The surface this binder covers on its target, an ADP-ribosyl cyclase/cyclic ADP-ribose hydrolase, is a largely hydrophobic patch formed by a helix and the strands beside it, with polar residues around the rim. The binder is a helical miniprotein of 92 residues. All structures and outcomes here are computer predictions, and none is a measurement of binding.

Target sequence: MASNKRSSSSHAENFDVFVSFRGADTRNGFTNHLFAALQRKGVVAFKDDQTIEKGDFLEPELLYAIEGSQVFIVVFSKDYASSTWCMKELTKIVEWVEETGRSLLPIFYDVTPSEVRKQTGEFAKAFDEHEERFKDDLKMVKKWRAALKTCSDRCGWDVQNK

Starting binder: DDEEDEEIIEDIEEEIEELAEELGSKGDKKLYYLAAALLIEAIILHVKMKYQEKNDPDASEGKKKHRRKVRKSGIKYLKREIKKLKKAIKKL

Predicted starting complex, target first:
């Protein structure tokens, strides 16, 4: 734990919060402020930034982090859905949250809940590309669409820069 | 006004932190994690407010009005959830 403040939890989990985000969309902005505030409050966060190398996912470490976290923050941004790793991760998060009843908190960073739920705008472009690229596994792409809808239907926080 | 709302949010954060500490010492995992989730929601609201203030100060009046409405709704929700949590703690 990087914080000087000890977690006061009763021993259950490795992380208080798991944060899924696309760093390229959010760098030097909202997410930096969020992480600083979490740290100041002694909240132990797992930060899953999409700057991690492609092809290395499906690691036990990621699964342990998801299963060991009590609250899930998903920061939706313009290119979130274009990342196959974000979509695989989100699907896993949604499955776990539905199974366990743990909290899922979507944040809509310069995108609207409707854009995410209905996959319009930049999300539509991302899925046009996914459907072409993954013609042999459209079932997976359908799961990705469902995960976005499920997550965006939750009560969330709208962050608009306009 | 924004300064008043920020003070309210800070008070909410402190109140939830105190409740979480009490729940941690009592060993009630379910209520502790509900308090932790509530603290995180308060932090998100706080960060959103400061970020918008810093990075979009010239927003239209309609956009500013919408932001204030969403913020006050968030404060109201947090206050309701704190009351529920306090009531649950009294029953322990």

The binder's second helix lies along the patch. Its I40 and I44 rest on the target's strands, I43 and V47 on the target's helix, and Y51 near the target's F30 and Y109. From the first helix, E13 and E17 form salt bridges with the target's K41. Each mutant is compared with the baseline, the best design so far, which at first is this starting binder.

What does E41I do in the middle of the binder's second helix? Predicted binding is reduced. The glutamate lies against the target's L105, and with isoleucine the binder can no longer be placed reliably. A hydrophobic residue might seem a natural partner for leucine, so the original contact does not explain the loss.

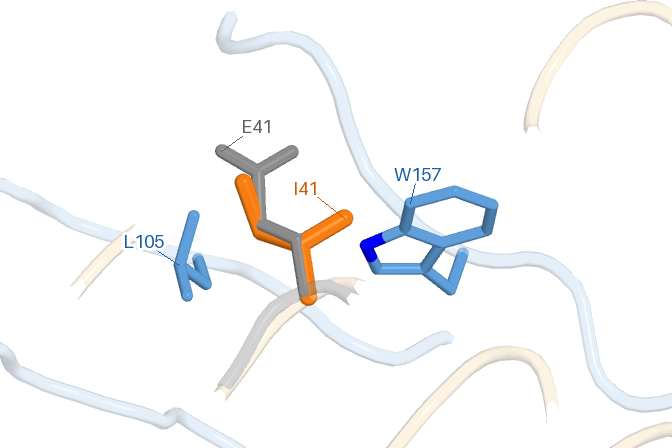
E41I laid onto the baseline's pose near the target's L105 and W157, with the old side chain gray, the new one orange and target residues blue. The close-ups each come from a single predicted structure, whose polar contacts are dashed; the text goes by what most predictions agree on, which may be fewer bonds.

How does the binder fare with E17K + K29M + K54F? This mutant scores below the baseline, and its position on the target becomes uncertain. In the baseline, K29 has no lasting contact and K54 only grazes the target's H33. E17K puts a positive charge where a glutamate pairs with the target's K41, so repulsion is a plausible cause, though the three substitutions cannot be separated.

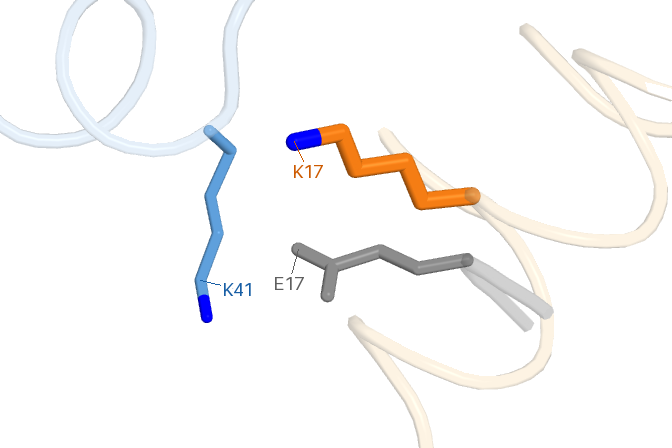
E17K beside the target's K41.

And E21K, a charge reversal one turn farther along the first helix? Predicted binding is essentially unchanged. Neither glutamate nor lysine holds a contact with the target here, which probably explains the tolerance. Elsewhere, the binder's I40 slips off the target's V43 and I44 off I73, at no evident cost. The baseline stays.

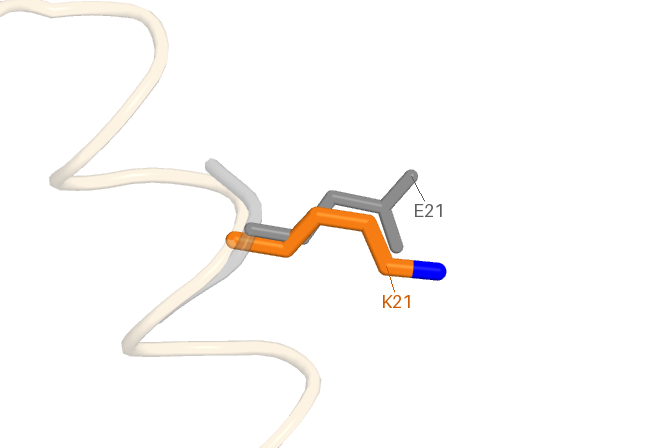
E21K, with no target residue close enough to be drawn.

What follows from E17P + Q52M + R67Q? The mutant scores about level with the baseline and is not kept. Proline gives up the salt bridge to the target's K41, and position 67 loses a faint touch on Q160. Methionine at 52 settles against the target's F30 and Y109, where glutamine only brushed D158, V159 and Q160, and the binder shifts. Gains and losses may cancel, or each may matter little.

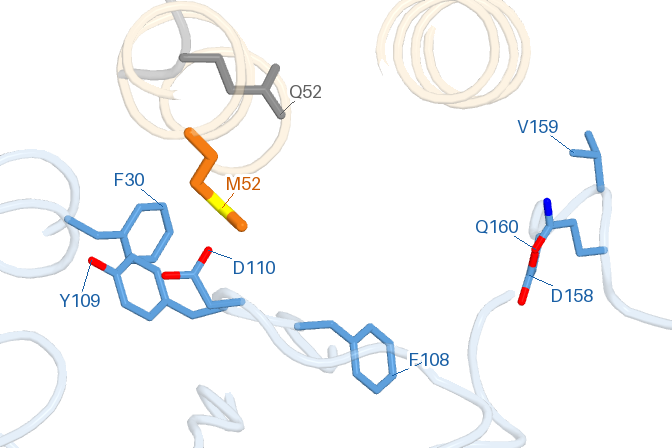
Q52M among target residues including F30, Y109, D158, V159 and Q160.

Where does E41V + Q52L + D56S leave the design? It comes out behind in the prediction, with no dependable placement on the target. The binder's Q52 and D56 have only glancing contacts around the target's Q160, whereas E41 rests on L105. Valine is a suspect because the similarly branched isoleucine is unfavorable there by itself, but the other substitutions may contribute.

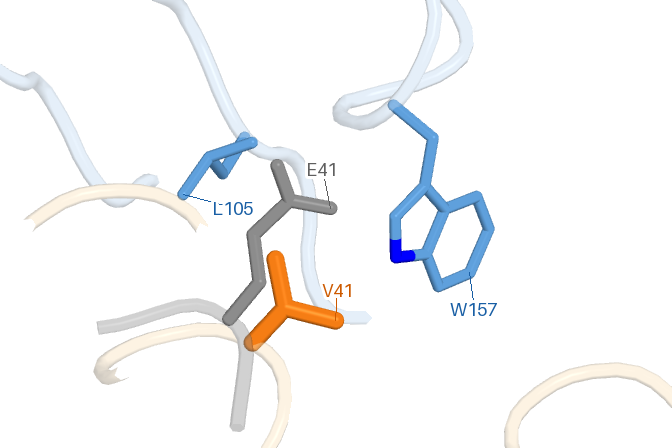
E41V near the target's L105 and W157.

What happens with I44M, at the center of the second helix? Predicted affinity stays about the same. Isoleucine touches the target's I73, L105, I107 and W157, and methionine keeps all but I73 as the binder moves somewhat. A flexible hydrophobic chain seems able to adapt to this space without adding anything, and the baseline keeps its isoleucine.

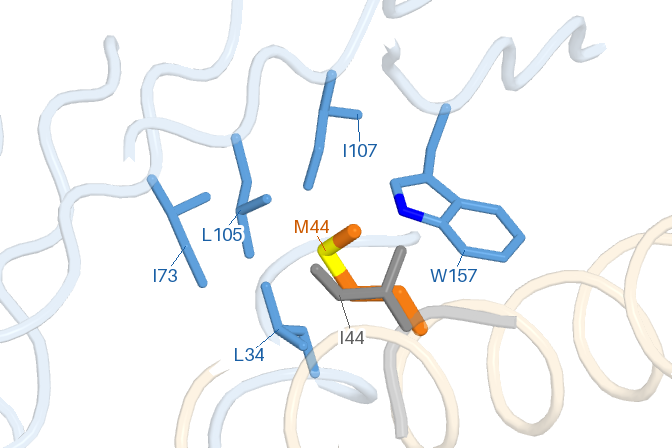
I44M with the target's L34, I73, L105, I107 and W157.

How about E13I, in the first helix? The mutant is a poorer predicted binder, and no clear binding arrangement emerges. Glutamate both lies along the target's K41 and pairs with its charge. Isoleucine could offer a nonpolar surface but no charge, which suggests that the salt bridge is the valuable part.

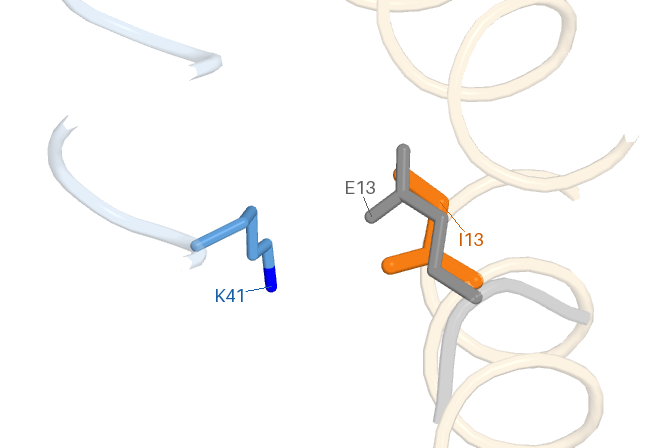
E13I next to the target's K41.

What do G24K + A36L + M49Q do together? Predicted affinity increases greatly, and this mutant becomes the baseline. Binder positions 24 and 49 make no lasting contact before or after. At 36, alanine has none either, but leucine reaches the target's D16, V43 and V71, extending the hydrophobic face of the helix. That is the most visible explanation, although no mutant isolates it, and the other two might help through the binder's own fold. All three are carried forward.

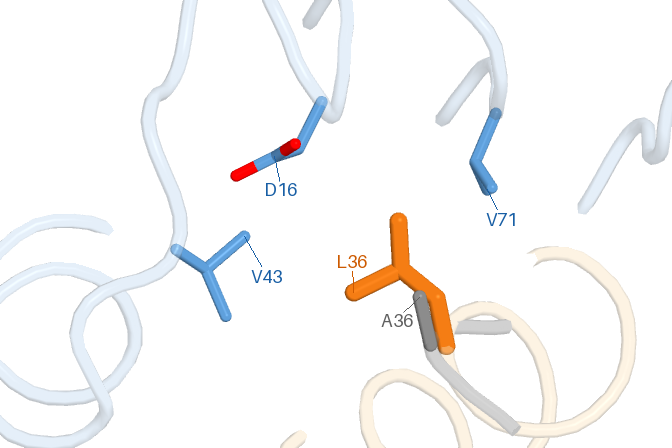
A36L with the target's D16, V43 and V71.

What is the effect of Y33L + L36I + K63R on this baseline? The mutant scores far below it. Leucine at 33 still touches the target's Q70, as tyrosine does. Isoleucine at 36 keeps D16 but loses V43 and V71, perhaps because it branches closer to the backbone. Arginine at 63 loses the lysine's contact with the target's K162, including a hydrogen bond to its backbone, and the binder's I40 leaves L105. These conservative-looking substitutions thin the interface in several places, and no one of them can be singled out.

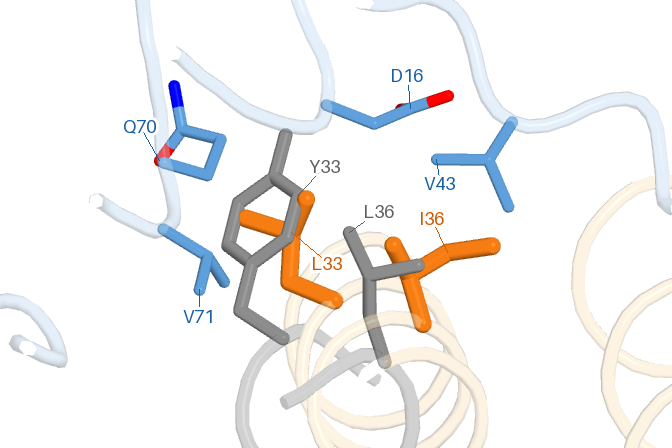
L36I and Y33L near the target's D16, V43, Q70 and V71.

What does the aromatic substitution I44F bring? Predicted binding is reduced. In the current baseline, isoleucine sits against the target's I107 and W157. Phenylalanine keeps I107 and reaches F30 and Q160, but gives up W157. The binder's L36 also loses the target's V71, I40 loses V43, and E13 no longer lies along K41. Since methionine is tolerated here in the starting binder, the rigid, bulky ring probably disturbs the seating of the helix.

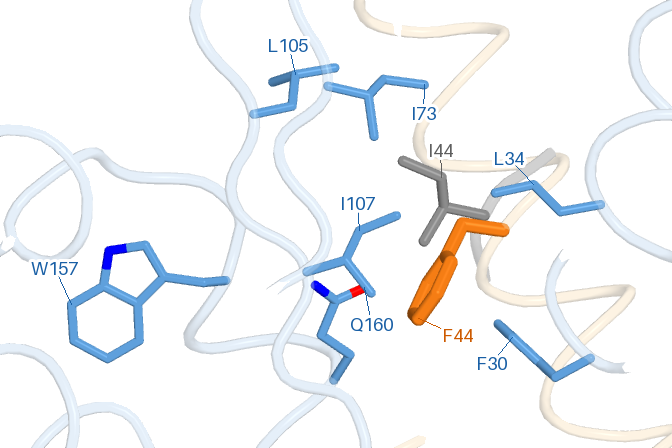
I44F among the target's F30, L34, I73, L105, I107, W157 and Q160.

And L39Y, an aromatic substitution earlier in the same helix? This mutant comes out ahead in the prediction and becomes the baseline. Leucine only skims the target's V43, while tyrosine rests against both V43 and K41. A ring can cover the nonpolar stem of a lysine, and the edge of the patch presumably has room for it. The binder's Y51 also gains contact with the target's H33. Meanwhile E17 loses its salt bridge to K41, and E13 keeps its own while no longer lying along that side chain.

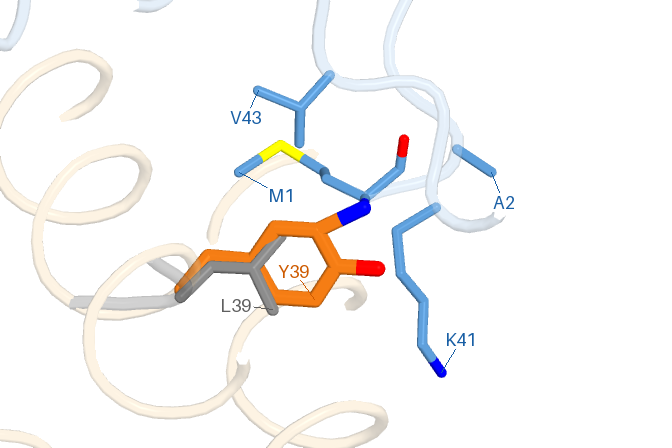
L39Y with the target's K41 and V43, and M1 and A2 nearby.

How does Y33L + E41S + R67Y compare? It is a much poorer predicted binder, without a trustworthy position on the target. In this baseline, the binder's E41 touches the target's L105 and W157 and hydrogen-bonds to W157, which serine is probably too short to do. The binder's Y33 rests on Q70, and R67 just brushes Q160. Y33L has now appeared in two heavily penalized mutants, but never alone, so its share remains uncertain.

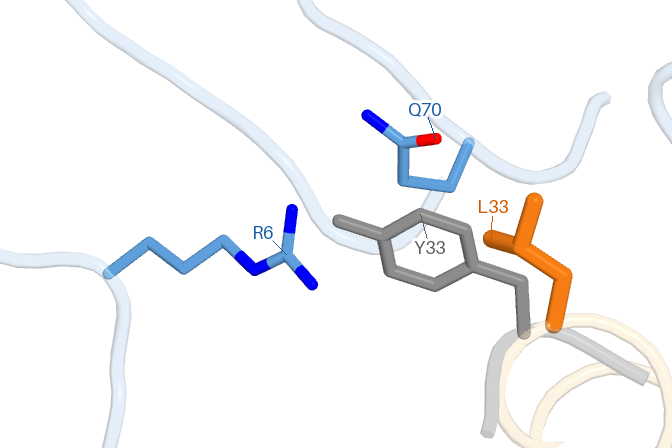
Y33L laid onto the baseline's pose near the target's R6 and Q70.

What about E41L by itself? Predicted affinity decreases sharply. Leucine still touches the target's W157, but it cannot form the hydrogen bond and it loses L105. The binder shifts, I44 comes away from W157, and K48 loses both the target's V159 and its hydrogen bond to the backbone of D158. Every mutant lacking E41 falls behind, whether it carries isoleucine, valine, serine or leucine. The inference is that glutamate's reach and polar tip together help hold the helix in register.

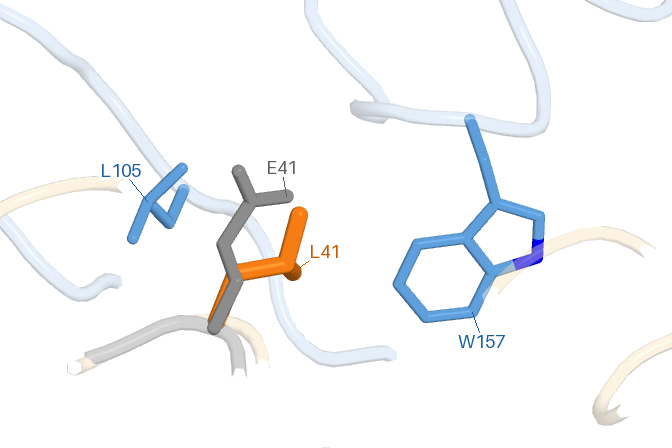
E41L beside the target's L105 and W157.

What comes of E13Q, which exchanges an acid for its amide? The mutant falls far behind in the prediction. Glutamine hydrogen-bonds to the target's K41 in place of the salt bridge, so the shape is nearly preserved while the charge is gone. Together with E13I, this points to the negative charge as what matters, perhaps all the more now that the binder's E17 no longer pairs with that lysine.

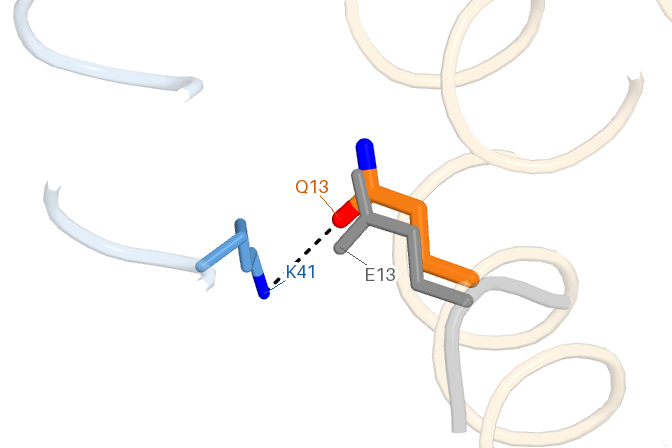
E13Q facing the target's K41.

How does the design respond to Y51N, farther along the second helix? Predicted binding is greatly reduced, and the binder's placement becomes unreliable. The tyrosine nestles among the target's G29, F30, H33, Y109, V159 and N161, with hydrogen bonds to Y109 and N161. Asparagine can form hydrogen bonds too, but it probably lacks the length to reach these partners and the broad face to fill the space between them.

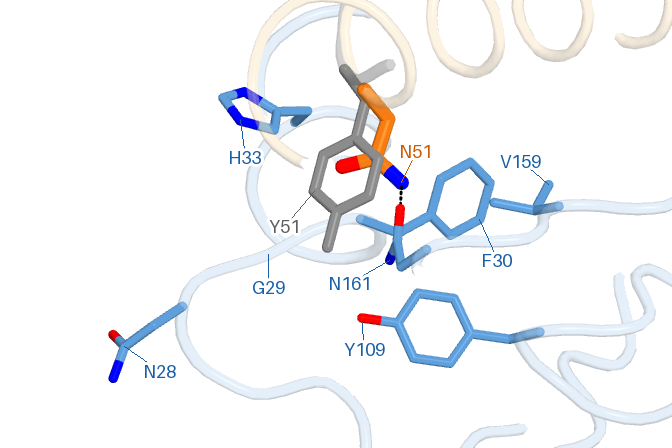
Y51N among target residues including G29, F30, H33, Y109, V159 and N161.

What does A37M do on the binder's second helix? It scores far below the baseline, and the prediction settles on no firm arrangement. The alanine already touches the target's V71, so there may be too little room for methionine. Its neighbor at 36 accommodates a leucine, but positions one step apart on a helix point in quite different directions.

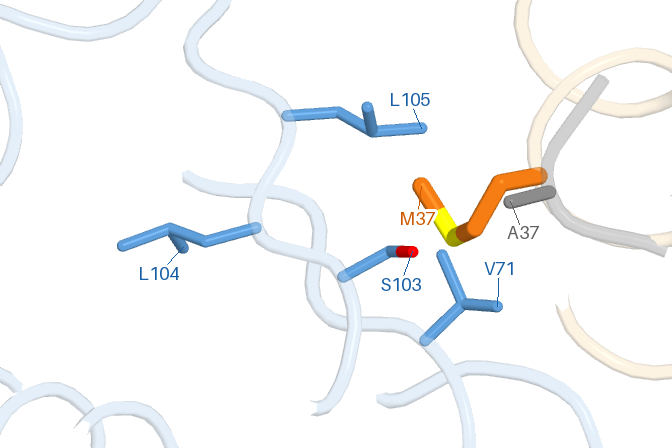
A37M laid onto the baseline's pose near the target's V71, S103, L104 and L105.

The best design overall carries G24K + A36L + L39Y + M49Q. It is a far better predicted binder than the starting design, and its interface is modelled with confidence.

Final binder: DDEEDEEIIEDIEEEIEELAEELKSKGDKKLYYLALALYIEAIILHVKQKYQEKNDPDASEGKKKHRRKVRKSGIKYLKREIKKLKKAIKKL

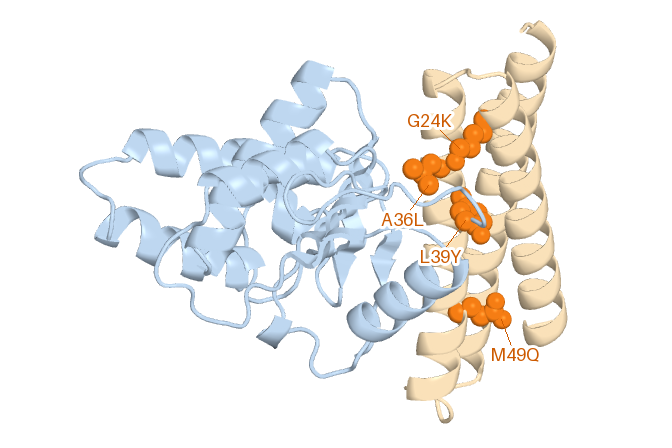
The whole final complex, with the target pale blue, the binder pale orange and the side chains that differ from the start as orange spheres.

What, then, does this target want? The predictions favor a helix with an aliphatic center: binder I40 and I44 against the target's strands around V71, I73, L105 and I107, L45 against W157, and I43 and V47 against the target's helix. Of these only 44 is varied, and it accepts methionine but fares worse with phenylalanine. At one side, the favored design covers the target's V71, V43 and K41 with leucine at 36 and tyrosine at 39, while 37 stays small. Farther along, it uses tyrosine at 51 both to fill space and to hydrogen-bond with the target's Y109 and N161.

The predictions also favor specific polar partners: a negative charge at binder position 13 for the target's K41, and glutamate at binder position 41 for W157. The binder's K48 adds a hydrogen bond to the backbone of the target's D158, though it is never substituted. The changes to avoid are neutralizing 13, making 41 hydrophobic, shrinking 51, and adding bulk at 37 or a ring at 44. Leucine at 33, isoleucine at 36 and lysine at 17 deserve caution, although each is seen only alongside other substitutions.